Mutating a minibinder against alpha-ribazole phosphatase

The target was alpha-ribazole phosphatase from an unclassified member of Candidatus Omnitrophota, possibly a single domain of the protein. Its site was formed mostly by helices and loops, and mixed aromatic and other hydrophobic side chains with polar and charged ones.

Target sequence: MEVYLIRHTKPQVQSNFCYGHTDLPLADSFPEEWISLQKLIPPYFDAVYSSPLKRCHELAKLIKTKQLMISEYLKELNFGDWEMKEWDKIDQLALGNWMNSFVETRVPGGESFRDLSGRVDKFFVELNKASFETVAVVSHAGTIRTILANILGMPLQNAFHFDIDYGSVTCLKFSGEMKRIKVVNLK

Starting minibinder, 66 residues: MEPRWVRRLRRFLRRMPEENPSIARLVERLLDTSGATKEEMRQALIILGYLIENDAFERMREVIRE

Folding the sequences together gives this model.
Amino acid sequence: MEVYLIRHTKPQVQSNFCYGHTDLPLADSFPEEWISLQKLIPPYFDAVYSSPLKRCHELAKLIKTKQLMISEYLKELNFGDWEMKEWDKIDQLALGNWMNSFVETRVPGGESFRDLSGRVDKFFVELNKASFETVAVVSHAGTIRTILANILGMPLQNAFHFDIDYGSVTCLKFSGEMKRIKVVNLK
Amino acid sequence: MEPRWVRRLRRFLRRMPEENPSIARLVERLLDTSGATKEEMRQALIILGYLIENDAFERMREVIRE
């Protein structure tokens, strides 16, 4: 089974705001970003899985497939009480403490990266029960980094060593127990 | 007295272009409140560079590496 991890294109939001679960629309550049992304993926997929958030789901609707499925497991990290605050307006002591231990420490009212890792694993358990040959997974940067870290057995604190750009494609291949990363962050 | 890496980072933040004032304020407030070691600040700048997606965080990491 070949799995194409697709990070959504640019959202309509200022870069100084914190967001994860906030349901932001896509930026006005989406039509141009879609044209570029189309060149990087197969013309159709046996199945498409998408985060329910608009910035993923609106992209996923354009991907040709027989089956488009929504999974809550594919959402970005829940930033809880920090959602839609400017980064410099968040409690700086709490932010500093979180950044020092973000794997185990939950954002207040939100998630840790361990929580994200757990729900990503549940997604792949369900995906591996399906008999699809080519699958697209439309998701978010933190989620895709976490998928890669889980597949490699890598410590979650090292997930940020992957660049996963807006509109990028990461291709995985599963053959029995063998897991191959074919390409990371293609643009 | 503040460590050399802290003084270097504060100088860099004061010279940042005005188009990035919220990023400069964010990092200055982290310096003032976190009590972070050099390594802890380096990791925070990596995470913030990922979350905010701004090249200034890489330049800040360069400044404190020296």
């Amino acid at each position: 089974m070949e799995v194409y991890l697709i990070r959504h294109t640019k959202p309509q939001v200022q870069s100084n705001f914190c967001y994860g679960h906030t349901d932001l629309p896509l930026a006005d550049s989406f039509p141009e970003e879609w044209i570029s992304l189309q060149k990087l993926i197969p013309p159709y997929f046996d199945a498409v899985y998408s985060s329910p958030l608009k910035r993923c789901h609106e992209l996923a609707k354009l991907i040709k497939t027989k089956q488009l499925m929504i999974s809550e497991y594919l959402k970005e990290l829940n930033f809880g009480d920090w959602e839609m605050k400017e980064w410099d307006k968040i409690d700086q002591l709490a932010l500093g403490n979180w950044m020092n231990s973000f794997v185990e420490t939950r954002v207040p009212g939100g998630e840790s990266f361990r929580d994200l890792s757990g729900r990503v694993d549940k997604f792949f358990v369900e995906l591996n029960k399906a008999s699809f040959e080519t699958v697209a997974v439309v998701s978010h940067a933190g989620t895709i980094r976490t998928i890669l870290a889980n597949i490699l057995g890598m410590p979650l604190q090292n997930a940020f060593h992957f660049d996963i750009d807006y509109g990028s494609v990461t291709c995985l291949k599963f053959s029995g127990e063998m897991k191959r990363i074919k390409v990371v962050n293609l643009k | 007295m503040e460590p050399r890496w802290v003084r270097r980072l504060r100088r860099f933040l004061r010279r940042m272009p005005e188009e990035n004032p919220s990023i400069a304020r964010l990092v200055e407030r982290l310096l003032d409140t976190s009590g972070a070691t050099k390594e802890e600040m380096r990791q925070a700048l990596i995470i913030l560079g990922y979350l905010i997606e701004n090249d200034a965080f890489e330049r800040m990491r360069e400044v404190i590496r020296e």

Every structure and every effect on binding was a computational call on a predicted interface, and none was measured.

The starting binder met the target with its second and third helices. On helix 2, Arg25, Leu26, Arg29 and Leu30 lay against target Trp87, Asp88, Gln92 and Met99. On helix 3, Ala44, Ile47, Leu48, Tyr50, Leu51 and Ile52 covered a surface that included target Phe79, Trp87, Trp98, Met99, Phe102 and Phe160. In the following loop, binder Glu53 reached target Arg7 and Tyr166. This design served as the initial running best.

For binding to the target, R25Y in helix 2 was predicted to be strongly detrimental. Binder Arg25 had formed a salt bridge with target Asp88, and with tyrosine there the binder could not be placed reliably. A neutral ring cannot replace the positive half of a charge pair, which probably accounted for the loss.

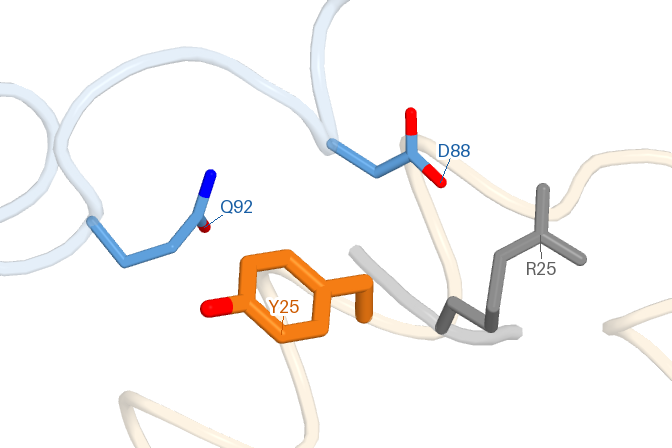
R25Y laid onto the earlier design's pose near target Asp88 and Gln92, with the old side chain gray, the new one orange and target residues blue. Only one of the repeated predictions is pictured each time, with dashes for its possible hydrogen bonds; the text counts only contacts that most of the models share.

The R29Y variant was set against the running best, and its predicted binding was far inferior. One turn along helix 2, Arg29 had hydrogen-bonded to the backbone of target Asp88 and rested against target Gln92. The variant had no dependable pose, so the cause could only be inferred: a stiff ring may have been unable to reach the backbone as the flexible arginine did.

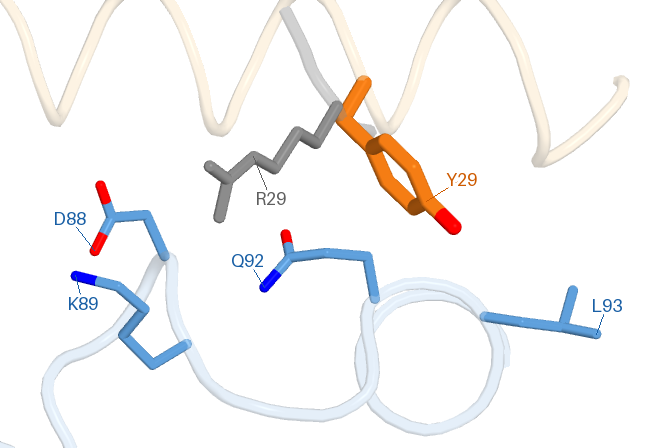
R29Y with target Asp88, Lys89, Gln92 and Leu93.

As far as binding the target went, T33Y was computed to be very harmful. Thr33, also in helix 2, had only grazed target Gln92 and Leu93, yet the mutation left the whole binding mode uncertain. Losing such faint contacts did not explain the result, though there may have been too little room for tyrosine.

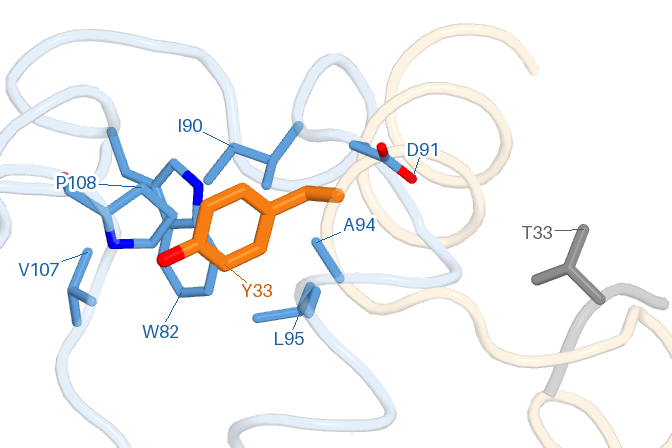
T33Y laid onto the earlier design's pose, with target residues including Trp82, Ile90, Asp91 and Leu95.

When L51V in helix 3 and E53D in the loop were made together, predicted binding went down. Binder Leu51 had touched target Phe79, Trp87 and Trp98, whereas valine reached only Trp87. Binder Glu53 had made a salt bridge with target Arg7 and a hydrogen bond with target Tyr166, whereas aspartate merely brushed Tyr166. Both mutations kept the chemistry but shortened the side chain, suggesting that reach mattered, although their costs could not be separated.

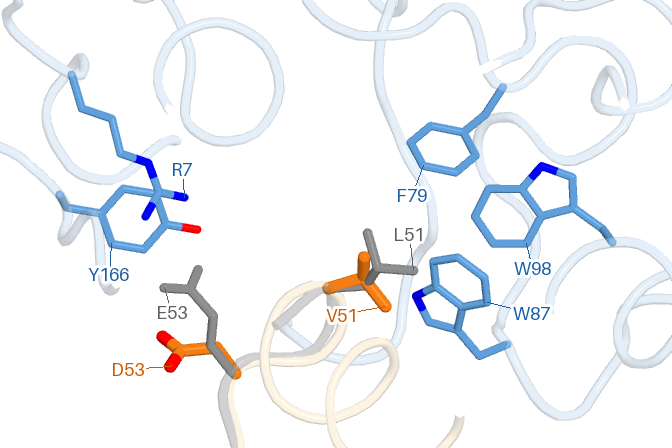
L51V and E53D with target Arg7, Phe79, Trp87, Trp98 and Tyr166.

For binding to the target, the pair L26T and E53I was predicted to be severely detrimental. Leu26 in helix 2 had lain against target Trp87 and Asp88, and threonine offered less hydrophobic surface. Isoleucine could supply neither of the polar bonds that binder Glu53 had made with target Arg7 and Tyr166. No trustworthy pose emerged, and either mutation could have been responsible.

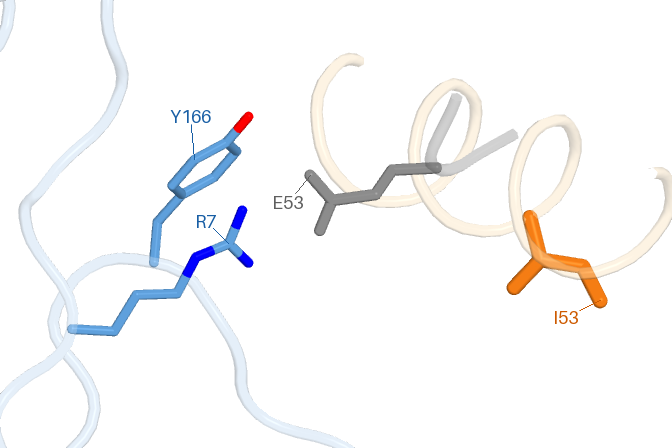
E53I laid onto the earlier design's pose, with target Arg7 and Tyr166.

The E53R variant was compared with the running best, and its modelled binding was inferior. The new arginine still leaned on target Tyr166 and found a salt bridge with target Asp165. However, the hydrogen bond to Tyr166 was gone, and a positive charge now sat beside target Arg7. Turning that attraction into repulsion apparently cost more than the new pairing returned.

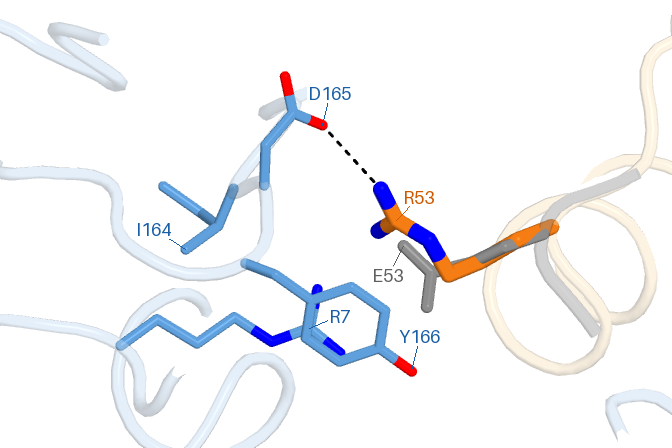
E53R with target Arg7, Ile164, Asp165 and Tyr166.

As far as predicted binding went, L30K with I47E was highly detrimental. Leu30 in helix 2 had contacted target Gln92 and Met99, and Ile47 in helix 3 had sat among target Met99, Phe102 and Phe160. The variant could not be positioned with confidence. Burying charges against a greasy surface is costly and was the likely cause, though neither mutation was tested alone. The starting design remained the running best.

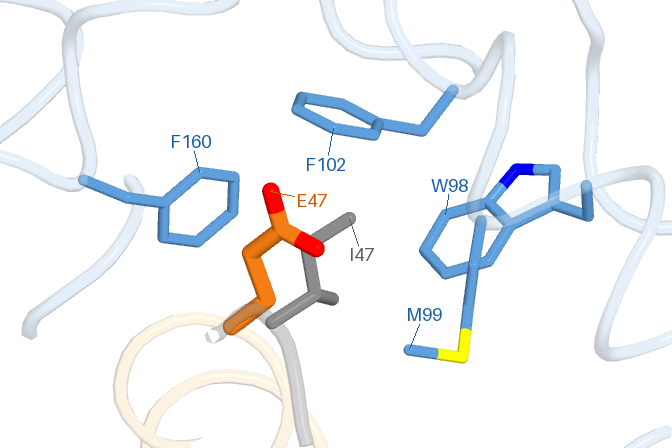
I47E with target Trp98, Met99, Phe102 and Phe160.

When L26F was made in helix 2, computed binding fell steeply. Leucine's fit against target Trp87 and Asp88 gave way to an uncertain pose. Phenylalanine is also hydrophobic, so the difficulty probably lay in its larger, flatter shape.

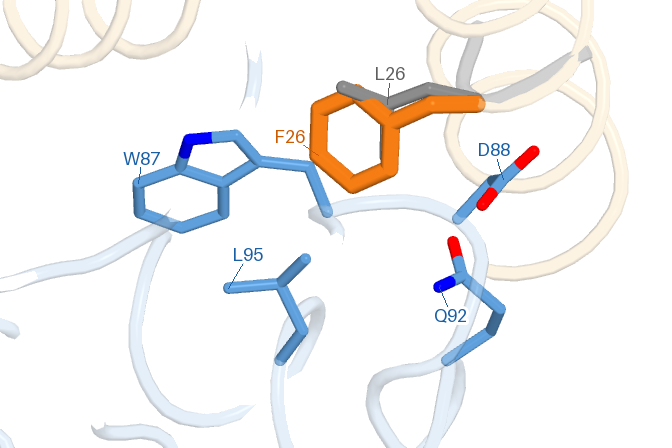
L26F with target Trp87, Asp88, Gln92 and Leu95.

For binding to the target, E40Q in helix 3 was predicted to be beneficial. Binder Glu40 had scarcely reached target Asn100, while glutamine settled against it. The two side chains are nearly the same size, so a neutral amide seemed to suit this spot better than a negative charge, perhaps because it gives up water more easily. E40Q was carried forward into the running best.

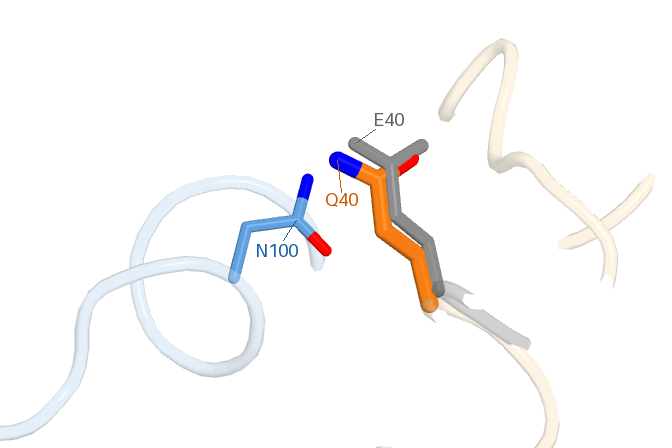
E40Q with target Asn100.

The L48F variant was set against the new running best, and its predicted binding was weaker. Leu48 in helix 3 had contacted target Met99, and phenylalanine extended to target Trp87 and Leu95 as well. Binder Ile52 also picked up target Ser15, but binder Leu51 lost target Trp98. The ring may have made its added contacts at the expense of a neighbor's fit. Leucine was retained.

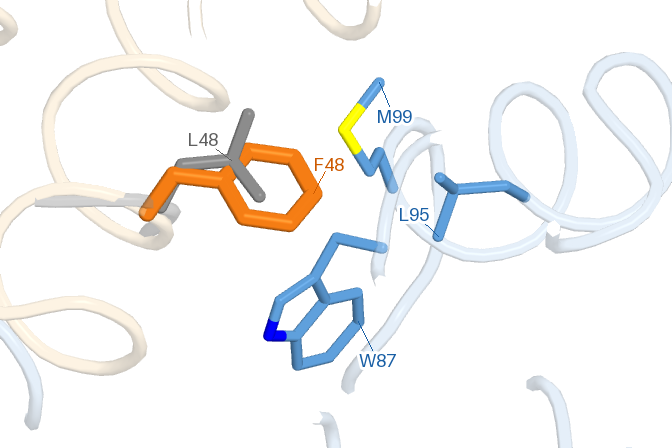
L48F with target Trp87, Leu95 and Met99.

As far as binding the target went, Y50G in helix 3 was computed to be beneficial. In the running best, Tyr50 had lain against target Arg145, Phe160 and Asp163 and hydrogen-bonded to Asp163. Glycine kept only a faint touch on Arg145 and Phe160, and binder Glu53 lost its hydrogen bond to target Tyr166. In exchange, binder Ile46 came against target Phe160 and His161. Removing the ring may have let the helix seat better, though the contacts did not fully explain the gain. Y50G joined E40Q in the running best.

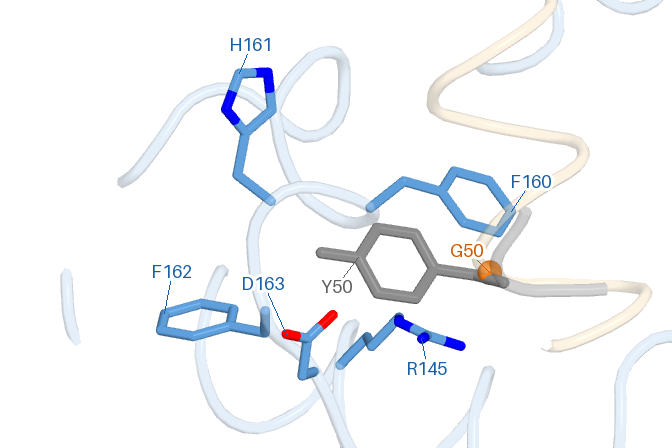
Y50G with target Arg145, Phe160, His161, Phe162 and Asp163.

When S22H and L30H were made together in helix 2, predicted binding went up. Binder Ser22 had only skimmed target Asn16 and Asp88, and histidine made fuller contact with Asn16. Binder His30 kept leucine's contact with target Met99 and formed a hydrogen bond with target Gln92, plausibly suiting a spot that was part greasy and part polar. Elsewhere, binder Ile47 gained target Trp98 and binder Leu51 gained target Phe79, while binder Ile46 lost target His161. Neither mutation could be credited alone, and both were carried forward.

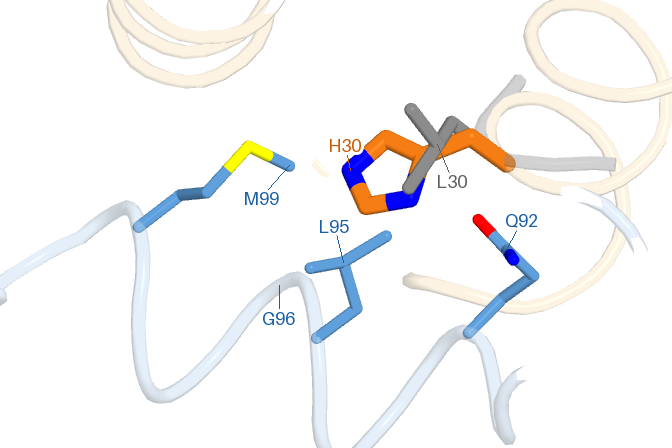
L30H with target Gln92, Leu95, Gly96 and Met99.

For binding to the target, I47F in helix 3 was predicted to be strongly detrimental. Phenylalanine kept isoleucine's contacts with target Trp98, Met99, Phe102 and Phe160 and added target Phe113. However, binder His30 lost its hydrogen bond to target Gln92, and binder Gln40 and Ala44 came away from target Asn100 and Met99, respectively. The larger side chain seemed to act as a wedge that disturbed both helices, and it was not kept.

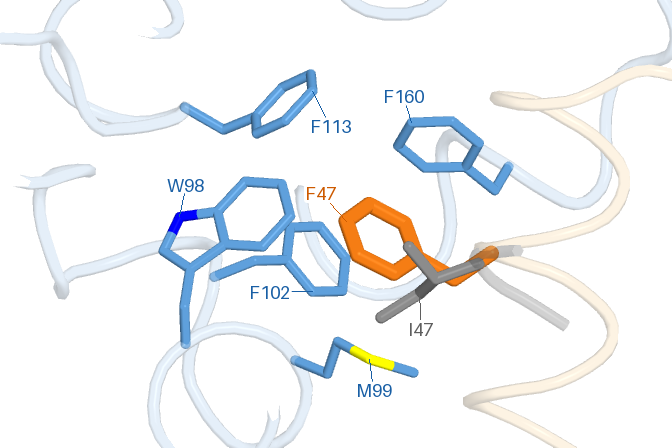
I47F with target Trp98, Met99, Phe102, Phe113 and Phe160.

The H22Q variant was weighed against the running best, and its computed binding was about the same. Glutamine at this helix 2 position rested on target Asn16 as histidine had, suggesting that the contact did not require a ring. His22 stayed in the running best.

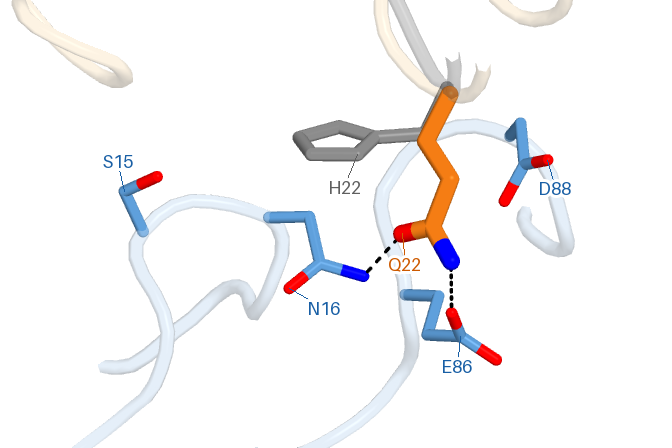
H22Q with target Ser15, Asn16, Glu86 and Asp88.

As far as predicted binding went, R29K with E53N was roughly neutral. Lysine in helix 2 preserved the hydrogen bond to the backbone of target Asp88 and added contact with target Gln92. Asparagine in the loop stayed against target Tyr166 and replaced the salt bridge to target Arg7 with a hydrogen bond. It also removed a negative charge that had lain near target Asp165, while binder Leu51 lost target Phe79. These gains and losses may have cancelled, and neither mutation was adopted.

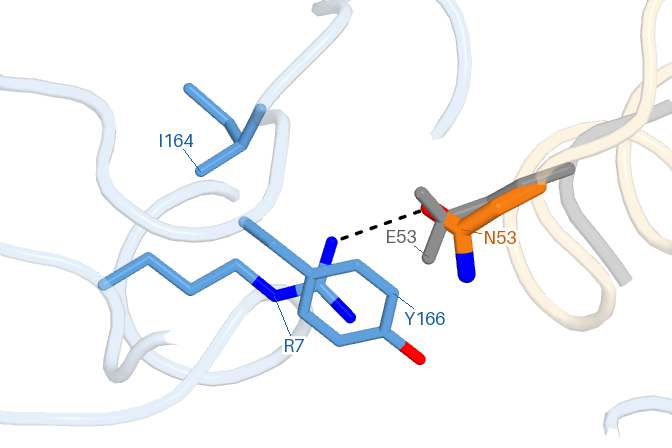
E53N with target Arg7, Ile164 and Tyr166.

When Q40Y was made in helix 3, modelled binding went down. Tyrosine kept the contact with target Asn100 and added a hydrogen bond to the backbone of target Gly96, and binder Thr33 met target Gln92. Against that, binder His30 lost its hydrogen bond to Gln92, and binder Ile47 and Leu51 both lost target Trp98. Fitting the ring in probably shifted the binder on the hydrophobic patch. Gln40 was retained.

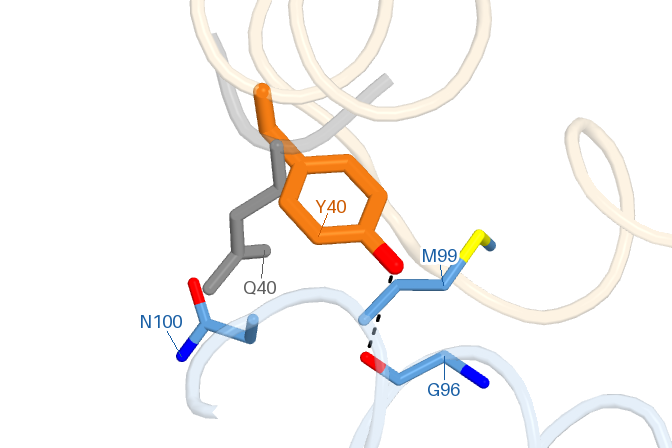
Q40Y with target Gly96, Met99 and Asn100.

For binding to the target, Q43N in helix 3 was predicted to be about neutral. Binder Gln43 had made only glancing contact with target Met99, Phe102 and Gln157. The shorter asparagine hydrogen-bonded to the backbone of Met99, but binder Ile47 lost target Trp98 and binder Leu51 lost target Phe79, which may have offset the new bond. The running best was unchanged.

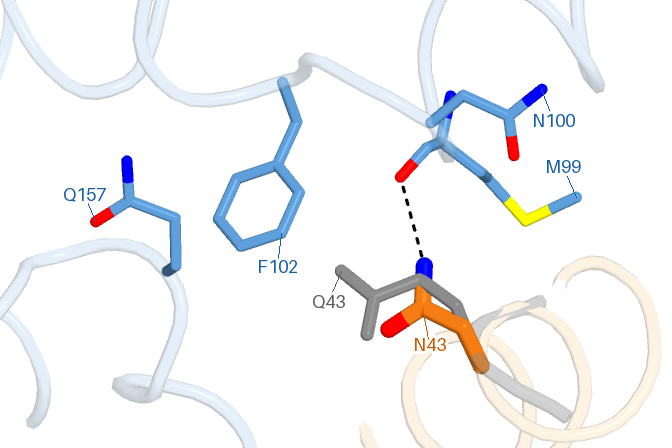
Q43N with target Met99, Asn100, Phe102 and Gln157.

The L26M variant was set against the running best, and its predicted binding was inferior. Methionine in helix 2 touched target Trp87 and Asp88 as leucine had, so the local contacts did not explain the drop. Farther away, binder Ile47 and Leu51 parted from target Trp98 and Phe79, respectively, hinting that leucine's branched shape helped position helix 3. The mutation was not kept.

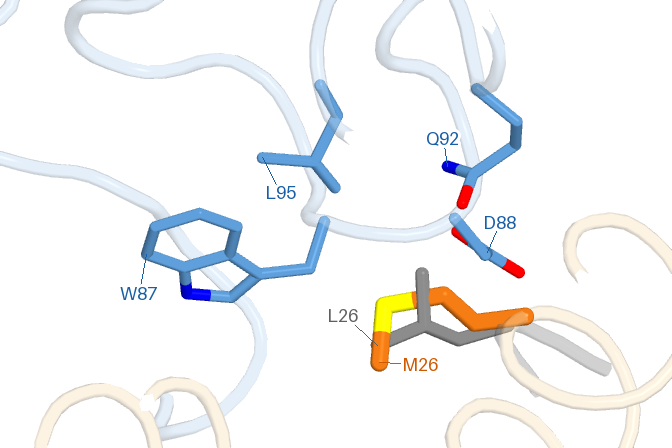
L26M with target Trp87, Asp88, Gln92 and Leu95.

The best design overall carried S22H, L30H, E40Q and Y50G. Its predicted binding was far better than that of the starting design, and its interface was modelled with confidence.

Final sequence: MEPRWVRRLRRFLRRMPEENPHIARLVERHLDTSGATKEQMRQALIILGGLIENDAFERMREVIRE

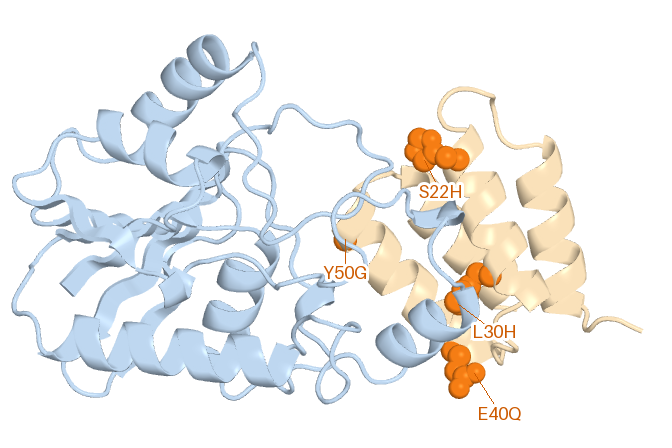
The whole final complex, with the target pale blue, the binder pale orange and the side chains that differ from the start as orange spheres.

The predictions favored a binder that laid aliphatic side chains on the target's patch of Phe79, Trp87, Trp98, Met99, Phe102 and Phe160. Binder Leu26, Ile47, Leu48 and Leu51 filled that role, supported by Ala44, Ile46 and Ile52, which were never varied. Fit appeared to matter more than bulk, since phenylalanine at binder position 26, 47 or 48 and methionine at 26 all lowered predicted binding.

Around that core, the predictions favored binder Arg25 paired with target Asp88, and a long, flexible hydrogen-bond donor at binder position 29. Binder position 53 did best with a partner for target Arg7, either glutamate or, alongside R29K, asparagine. Moderately sized polar residues suited the rest: on the binder, histidine or glutamine at 22, histidine at 30 and glutamine at 40, facing target Asn16, Gln92 and Asn100, respectively. Glycine was preferred to tyrosine at binder position 50.

The predictions argued against tyrosine at binder positions 25, 29, 33 and 40, and against a positive charge beside target Arg7. On the evidence of paired mutations only, they also disfavored charging binder positions 30 and 47, shortening Leu51 with Glu53, and combining threonine at 26 with isoleucine at 53. A new contact was worth little when it loosened the packing elsewhere.